Ranking nanobody variants against a Hymenobacter heavy-metal resistance protein

The target was a heavy-metal resistance protein from Hymenobacter, or possibly one domain of it: MKNVSAFFFFLVMLAGYVATADSGDQNELSARSTQLTRRMALRTPLNEGQYMKVRQLNMRLLAEVPAAQAQFSGDAAALDKQLAEVQARYEWDLATILWPRQMQAYTQAKADLMAFGNR

The starting binder was a nanobody (VHH) of 119 residues: QWQLVESGGGLVQAGGSLRLSCTASGFTFSRLGFGWYRQTAGNEREWVALIKTDGSTIYADSVKGRFTISRDNAKNTVYLQMNSLKPEDTAVYYCAAYRRRGNETDLYWGQGTPVTVSS

Structure prediction before any mutation:
């Protein structure tokens, strides 16, 4: 676990992604975004406007991560910096959509999944 | 031409307090959002607190009630007041600035200020 990005682990666990599928396929990204958003909504209910915005944000996130991996595959330090930027922008934009209690639920869910996935 | 400069880090005993500062130059400060992040060796950067342009604030559960983010637009400075510090708060703390540019959000990082909390 310690060498695996906690943010990646969060995405795998909530999006239900385990195997296969070409990450560049738009239908796959849309399905994964819906799945991630639904699982986030189980942790804290989202109103319809929030749900739509979070789903679009999640679609962007799920496209940006593999793009960064492809762009910086030979440079671990540059990849780490780029993934930190992707995560920071995602969490800022998420915080502009969610109410404070919903944002707390997000951070707790991420922490809980990290604790579960340490083994 | 822009700069984000963190200061105020150091060594402090558990239960103690520190105040971090982040001074921004080369921006229109009042149009920026800000966040504090922290990172321990071998782990991803963790969101701590955000302050929006309207002054509203959001905190991670792990620091809520102990940390306060604030801004002073006259001094172009964002603060993180950290009280009741615990050894698990030991990290390098980074200031992040968020600037809205059209439909996108630009992200800028400071270089970090280390905080060590001894037991």
């Amino acid at each position: 676990m310690k060498n695996v990005s906690a943010f990646f682990f969060f995405l795998v666990m909530l999006a239900g992604y385990v195997a296969t599928a070409d990450s560049g396929d738009q239908n796959e990204l849309s399905a994964r975004s819906t799945q991630l958003t639904r699982r986030m909504a189980l942790r804290t209910p989202l109103n319809e406007g929030q749900y739509m915005k979070v789903r679009q944000l999640n679609m962007r996130l799920l496209a940006e991560v593999p793009a960064a991996q492809a762009q910086f595959s030979g440079d671990a330090a540059a990849l780490d910096k780029q993934l930190a930027e992707v995560q920071a922008r995602y969490e800022w934009d998420l915080a502009t959509i969610l109410w404070p209690r919903q944002m707390q639920a997000y951070t707790q869910a991420k922490a809980d999944l990290m604790a579960f996935g340490n083994r | 031409q822009w700069q984000l400069v963190e200061s105020g880090g150091g060594l402090v005993q558990a239960g103690g307090s520190l105040r971090l500062s982040c001074t921004a130059s080369g921006f229109t400060f009042s149009r920026l959002g800000f966040g504090w992040y922290r990172q321990t060796a071998g782990n991803e950067r963790e969101w701590v607190a955000l302050i929006k342009t309207d002054g509203s604030t959001i905190y991670a559960d792990s620091v809520k009630g102990r940390f306060t983010i604030s801004r002073d637009n006259a001094k172009n400075t964002v603060y993180l007041q950290m009280n009741s510090l615990k050894p698990e708060d030991t990290a390098v703390y980074y200031c992040a600035a968020y600037r809205r540019r059209g439909n996108e959000t630009d992200l800028y990082w400071g270089q970090g200020t280390p905080v060590t909390v001894s037991s």

Residues are numbered sequentially along each chain, not by an antibody scheme. Every structure and outcome here reflects a computed picture of the interface, and none was measured in a laboratory.

The site was mostly helical and centred on target W92, whose large aromatic ring lay against binder L50 in CDR2 and Y98 and T105 in CDR3. Binder T105 also hydrogen-bonded to target R89 and D93, while binder Y37, L107 and W109 gathered around target A88. Binder K52 and I58 met target A95, and the framework residues E44 and W47 reached the target's N-terminal segment and T107, respectively.

Each mutant was made from, and compared with, the best design so far, called the reference. The starting nanobody was the first reference.

Mutant 1. K52E, in CDR2, was predicted to be harmful. The lysine had donated a hydrogen bond to the backbone of target A95, which a charged glutamate cannot do. That loss may explain the result, but the mutant could not be placed reliably on the target, so its contacts were unknown.

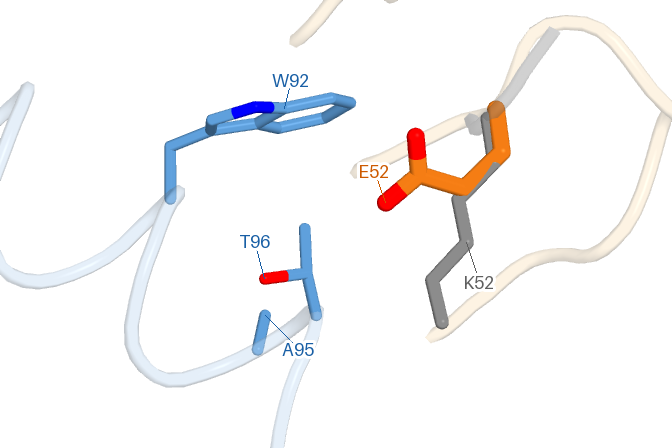
K52E overlaid on the reference pose near target W92, A95 and T96, with the old side chain in gray, the new one in orange and target residues in blue. Only one of the repeated predictions is pictured each time, with dashes for its possible hydrogen bonds; the text follows the consensus of the predictions, so the two can differ.

Mutant 2. With L107W, in CDR3, predicted affinity fell. The leucine had rested against target E85 and A88, and no dependable pose emerged with tryptophan. A plausible reading is that the much larger ring did not fit so close to the helix.

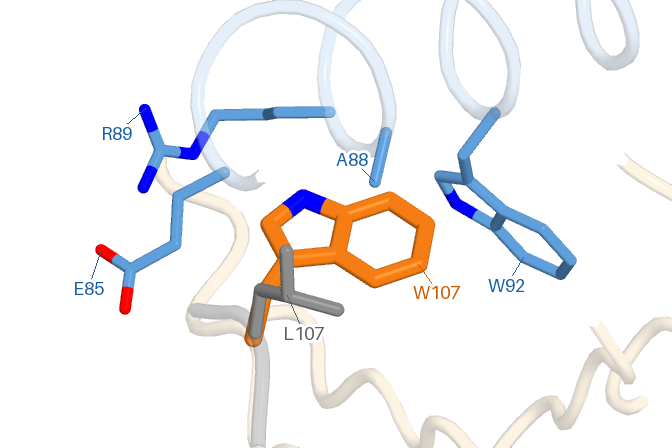
L107W overlaid on the reference pose, beside target E85, A88, R89 and W92.

Mutant 3. G33R, in CDR1, was inferior by the score. The glycine had only grazed target W92, and the arginine mutant's position was uncertain. A lightly contacting glycine can look like spare room, yet there may have been too little for a long, charged side chain.

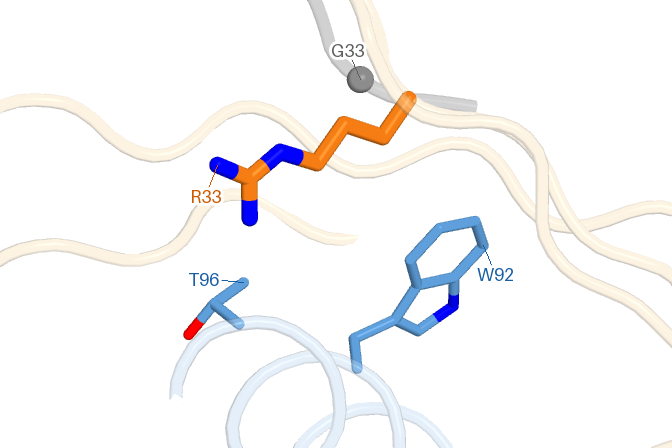
G33R with target W92 and T96.

Mutant 4. K52I decreased predicted affinity. Isoleucine is hydrophobic, like the stem of lysine, but lacks the amine that had bonded to the backbone of target A95. No trustworthy pose was found. Since neutral and acidic replacements both fared poorly, the missing donor was a likelier cause in this reference than charge reversal alone.

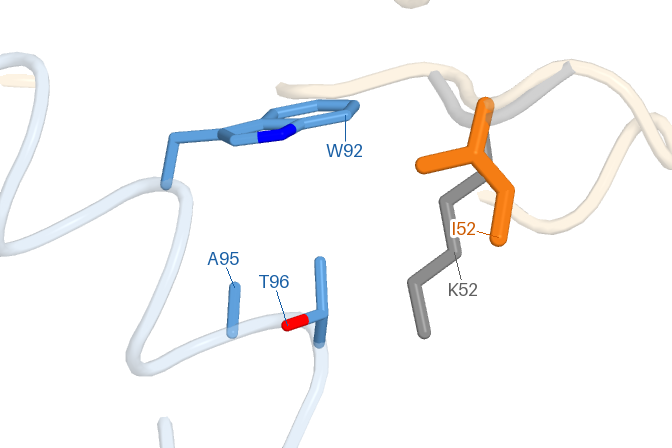
K52I superimposed on the reference pose, with target W92, A95 and T96.

Mutant 5. Predicted affinity fell with T105E, in CDR3. The threonine had touched target W92, hydrogen-bonded to D93 and used its backbone to bond with R89. The mutant complex was too uncertain to interpret, although a glutamate here would probably be repelled by target D93.

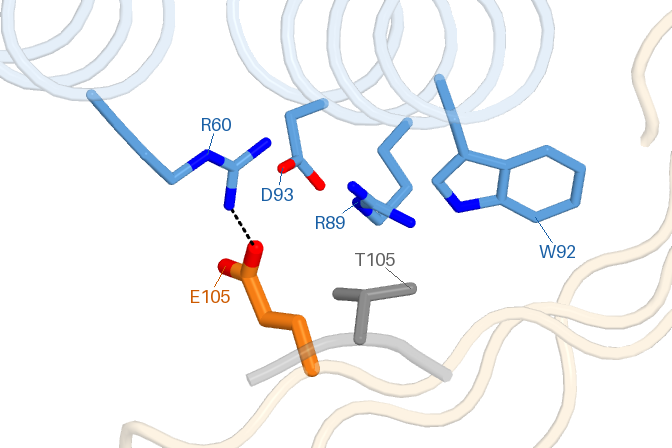
T105E among target R60, R89, W92 and D93.

Mutant 6. T105N was predicted to be harmful. Asparagine is neutral and can form hydrogen bonds, but it too left the binder without a reliable placement. Together, the two substitutions suggested that threonine's compact pairing of a hydroxyl and a methyl group suited the space beside target W92 and D93.

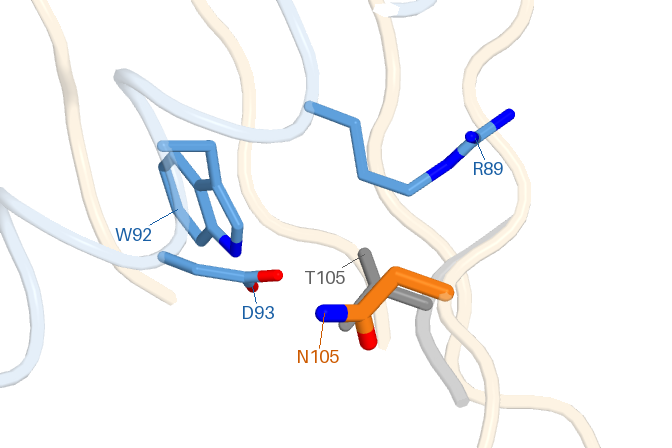
T105N overlaid on the reference pose, near target R89, W92 and D93.

Mutant 7. R100K, in CDR3, was predicted to be helpful and was carried forward in a new reference. The arginine had made no consistent contact with the target, whereas the lysine formed a salt bridge with target D93. Both are positive, so the difference probably lay in how well the shorter side chain could position its charge.

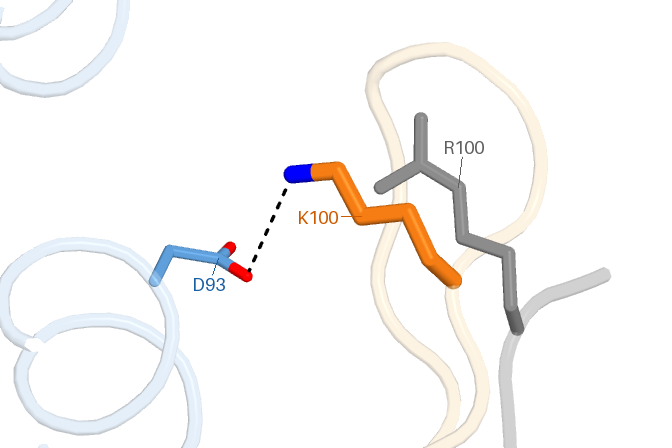
R100K and target D93.

Mutant 8. K52E, now on top of R100K, sharply decreased predicted affinity. Lysine's hydrogen bond to the backbone of target A95 was still present in this reference, and replacing the lysine again left the pose unresolved. The new salt bridge in CDR3 apparently could not compensate.

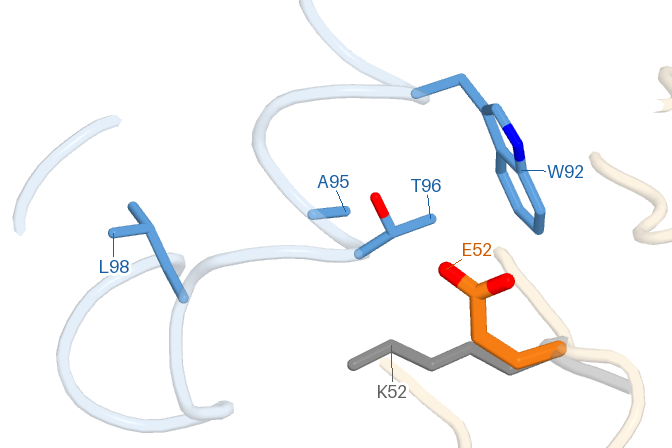
K52E laid over the reference pose, with target W92, A95, T96 and L98.

Mutant 9. Y98N, in CDR3, was far inferior by the score. The tyrosine ring had lain against target W92, and the asparagine mutant gave no credible arrangement. A short polar side chain presumably gave up that packing and offered nothing in return.

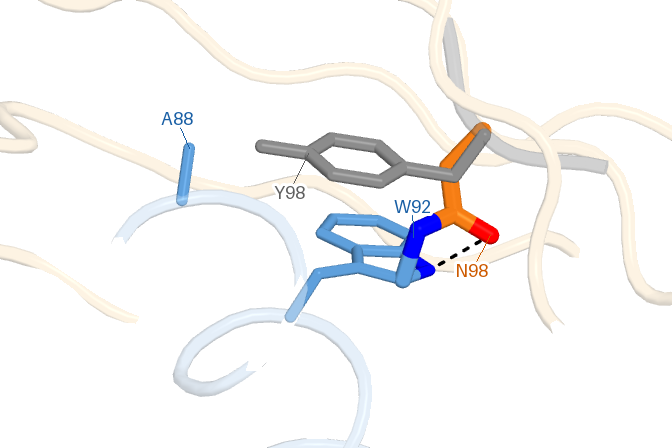
Y98N beside target A88 and W92.

Mutant 10. With G33D, predicted affinity fell steeply. Glycine's faint contact with target W92 gave way to an uncertain pose. Both charges had now fared poorly here, which pointed to a shortage of space or a backbone that needed glycine's flexibility.

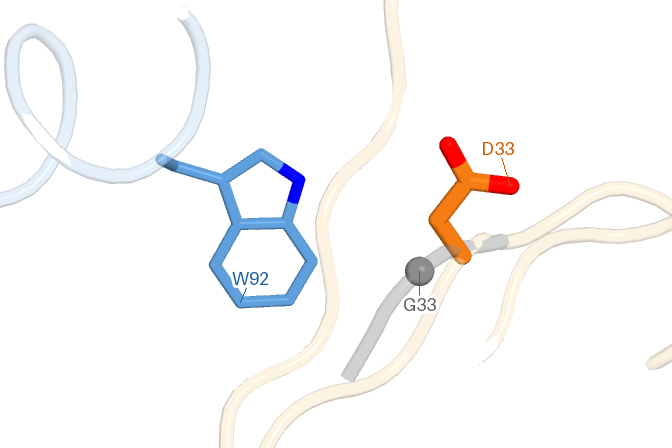
G33D next to target W92.

Mutant 11. Y98R greatly increased predicted affinity and joined R100K in the reference. Like tyrosine, arginine lay against target W92, but it also packed against R89 and formed a salt bridge with D93. Its long stem and charged tip seemed to serve both the aromatic and the acidic parts of the site, outweighing the nearby positive charge of target R60. The pose shifted as well. Binder Y37 gained contact with target W92 and a hydrogen bond to the A88 backbone, and binder E44 bonded to target Q87. In exchange, binder K52 lost its bond to target A95, and binder E44 and I58 no longer packed against target S5 and M103, respectively.

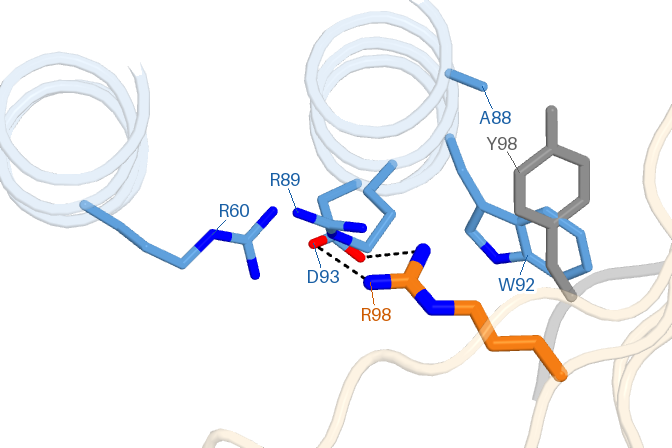
Y98R among target R60, A88, R89, W92 and D93.

Mutant 12. K52E, added to Y98R+R100K, was predicted to be very harmful. In this reference the lysine rested on target T96. The glutamate instead hydrogen-bonded to target W92, and the nanobody adopted a different pose. The new bond was apparently worth less than the arrangement it replaced.

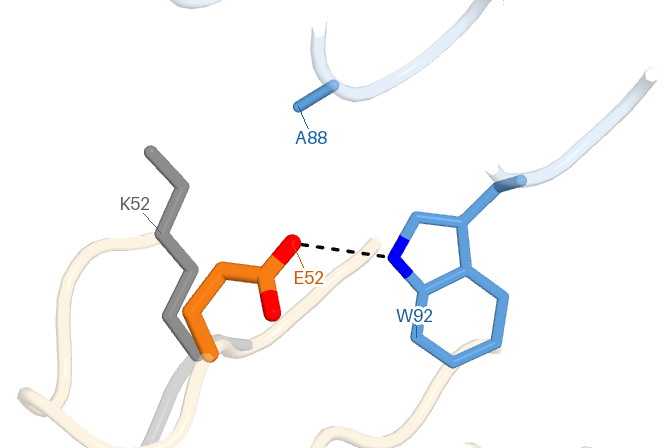
K52E with target A88 and W92, the reference binder laid onto the mutant's pose.

Mutant 13. Predicted affinity rose with F34Y, in CDR1, and the reference became F34Y+Y98R+R100K. Either ring only brushed target W92, so direct contacts did not explain the gain. Elsewhere, binder D61 gained a hydrogen bond to target Q104, while binder N103 met target Q56 and bonded through its backbone to R60. Binder K52 eased off target T96, and binder R98 was no longer close to the like charge of target R60. The added hydroxyl may therefore have acted indirectly, by adjusting how the loops sat.

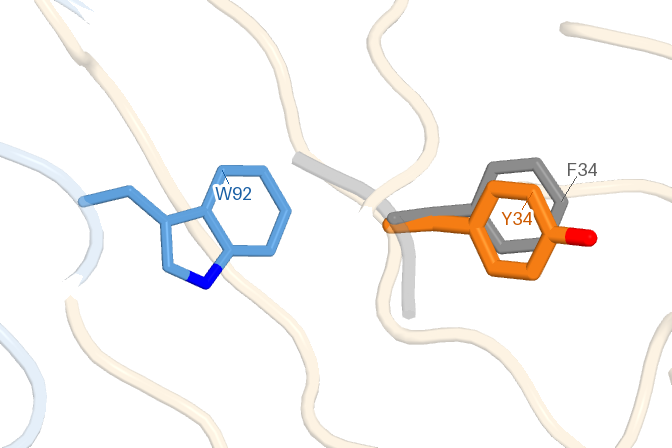
F34Y near target W92.

Mutant 14. K52E, on this reference, was predicted to be harmless, ranking about level, and was not kept. The lysine now scarcely reached target T96, while the glutamate hydrogen-bonded to target W92. Target R60 gained a bond with binder T105 but also came near the positive binder K100. With little contact left to lose, position 52 seemed to have become more tolerant, showing how much a substitution can depend on its background.

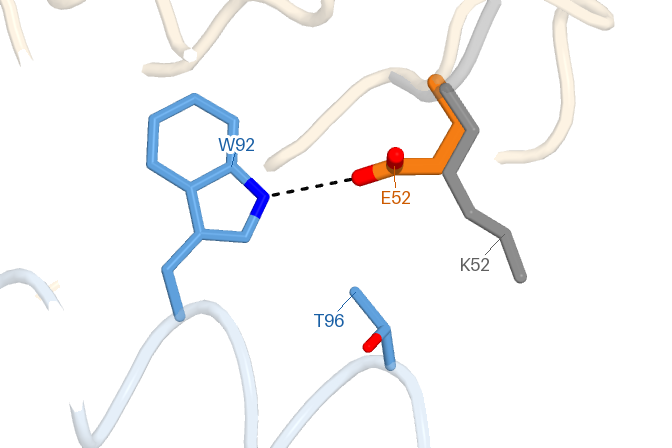
K52E alongside target W92 and T96.

Mutant 15. G33H was inferior by the score. Histidine made fuller contact with target W92 than glycine had, and binder R98 gained a bond to the backbone of target R89. However, R98 also came close to the positive charges of target R60 and R89. Binder T105 lost its bond to target D93, and binder N103 left target Q56, although an unfavorable pairing of binder E104 with target E64 disappeared. Extra bulk at position 33 appeared to unsettle CDR3.

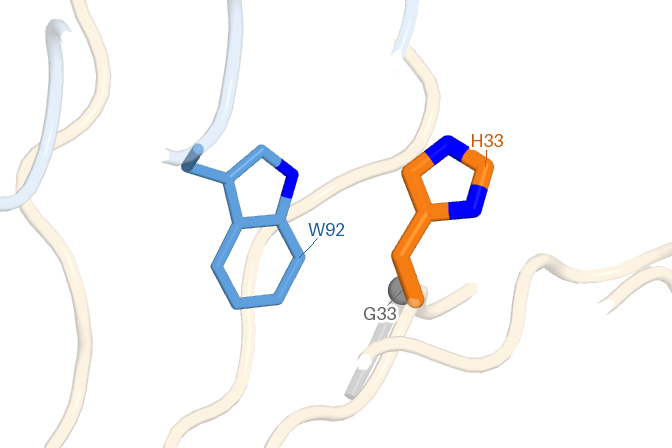
G33H with target W92.

Mutant 16. E104D, in CDR3, left predicted affinity essentially unchanged, and the reference stayed as it was. Both acids sat near the negative charge of target E64, so shortening the side chain probably did little to relieve any repulsion.

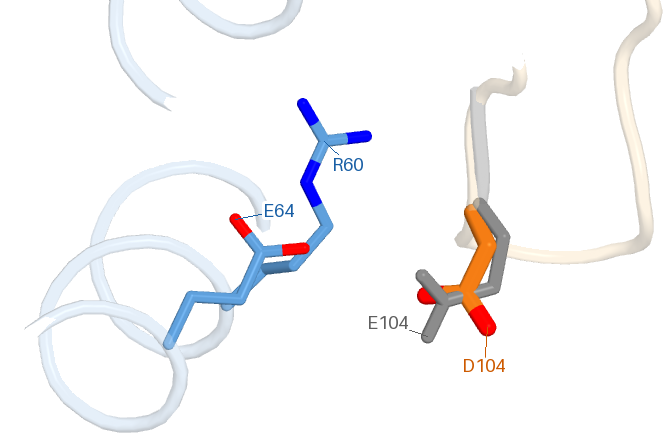
E104D near target R60 and E64.

Mutant 17. Predicted affinity decreased greatly with R98W. Tryptophan preserved the packing against target W92 but could not form the salt bridge with D93. As the pose shifted, binder Y37 lost its contact with target W92 and its bond to A88. Binder E44 traded target Q87 for contacts with S5 and A6, and binder W47 met target T107. This resembled the starting interface, suggesting that an aromatic ring at position 98 could not hold the arrangement that arginine supported.

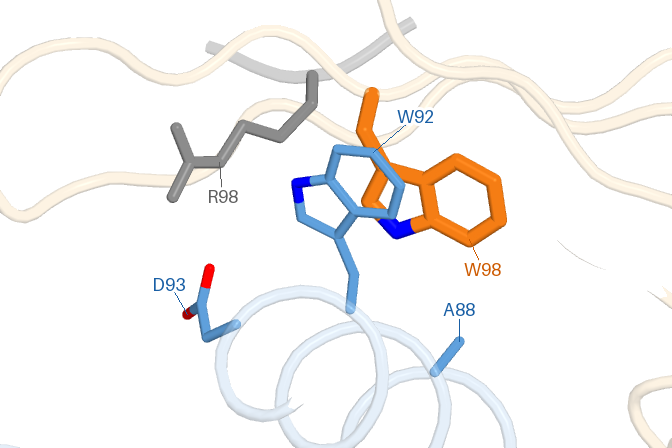
R98W beside target A88, W92 and D93.

The best design overall was mutant 13, carrying F34Y+Y98R+R100K. It had a confidently modelled interface and a predicted affinity far above that of the start.

Its sequence was: QWQLVESGGGLVQAGGSLRLSCTASGFTFSRLGYGWYRQTAGNEREWVALIKTDGSTIYADSVKGRFTISRDNAKNTVYLQMNSLKPEDTAVYYCAARRKRGNETDLYWGQGTPVTVSS

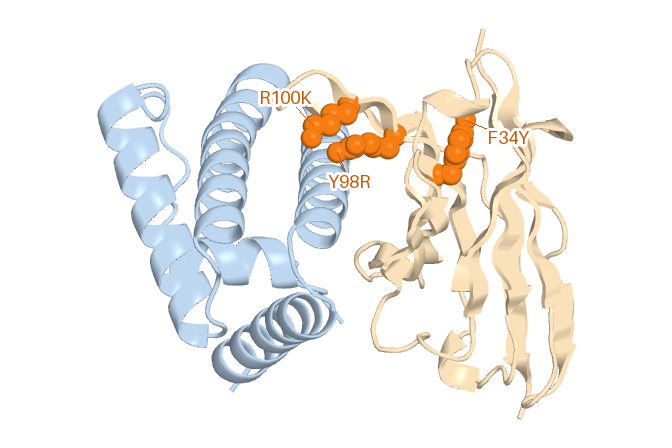
The whole final complex, with the target in pale blue, the binder in pale orange and the side chains that differ from the start as orange spheres.

Against this target, the predictions favored a binder that surrounded target W92 and paired a positive charge with the neighboring D93. Arginine at binder position 98 did both, supported by a compact threonine at 105 and by hydrophobic packing from Y37, L50 and L107. Lysine was preferred to arginine at binder position 100, although its salt bridge was not among the final contacts, and tyrosine was preferred to phenylalanine at 34, apparently for indirect reasons.

The framework carried much of the remaining interface. Aromatic binder Y37 and W109 covered target A88, while binder W47, with I58 from CDR2, covered target A95. At the edges, acidic binder E44 paired with target Q87 and K110, and binder D61 with target Q104. These binder positions were not varied, so their importance was inferred from contacts alone.

The predictions argued against replacing binder G33, swapping L107 for bulky tryptophan, exchanging T105 for glutamate or asparagine, or choosing a short polar or aromatic residue over arginine at 98. Lysine remained the safer choice at binder position 52, where glutamate was tolerated only once the lysine had almost lost touch with the target.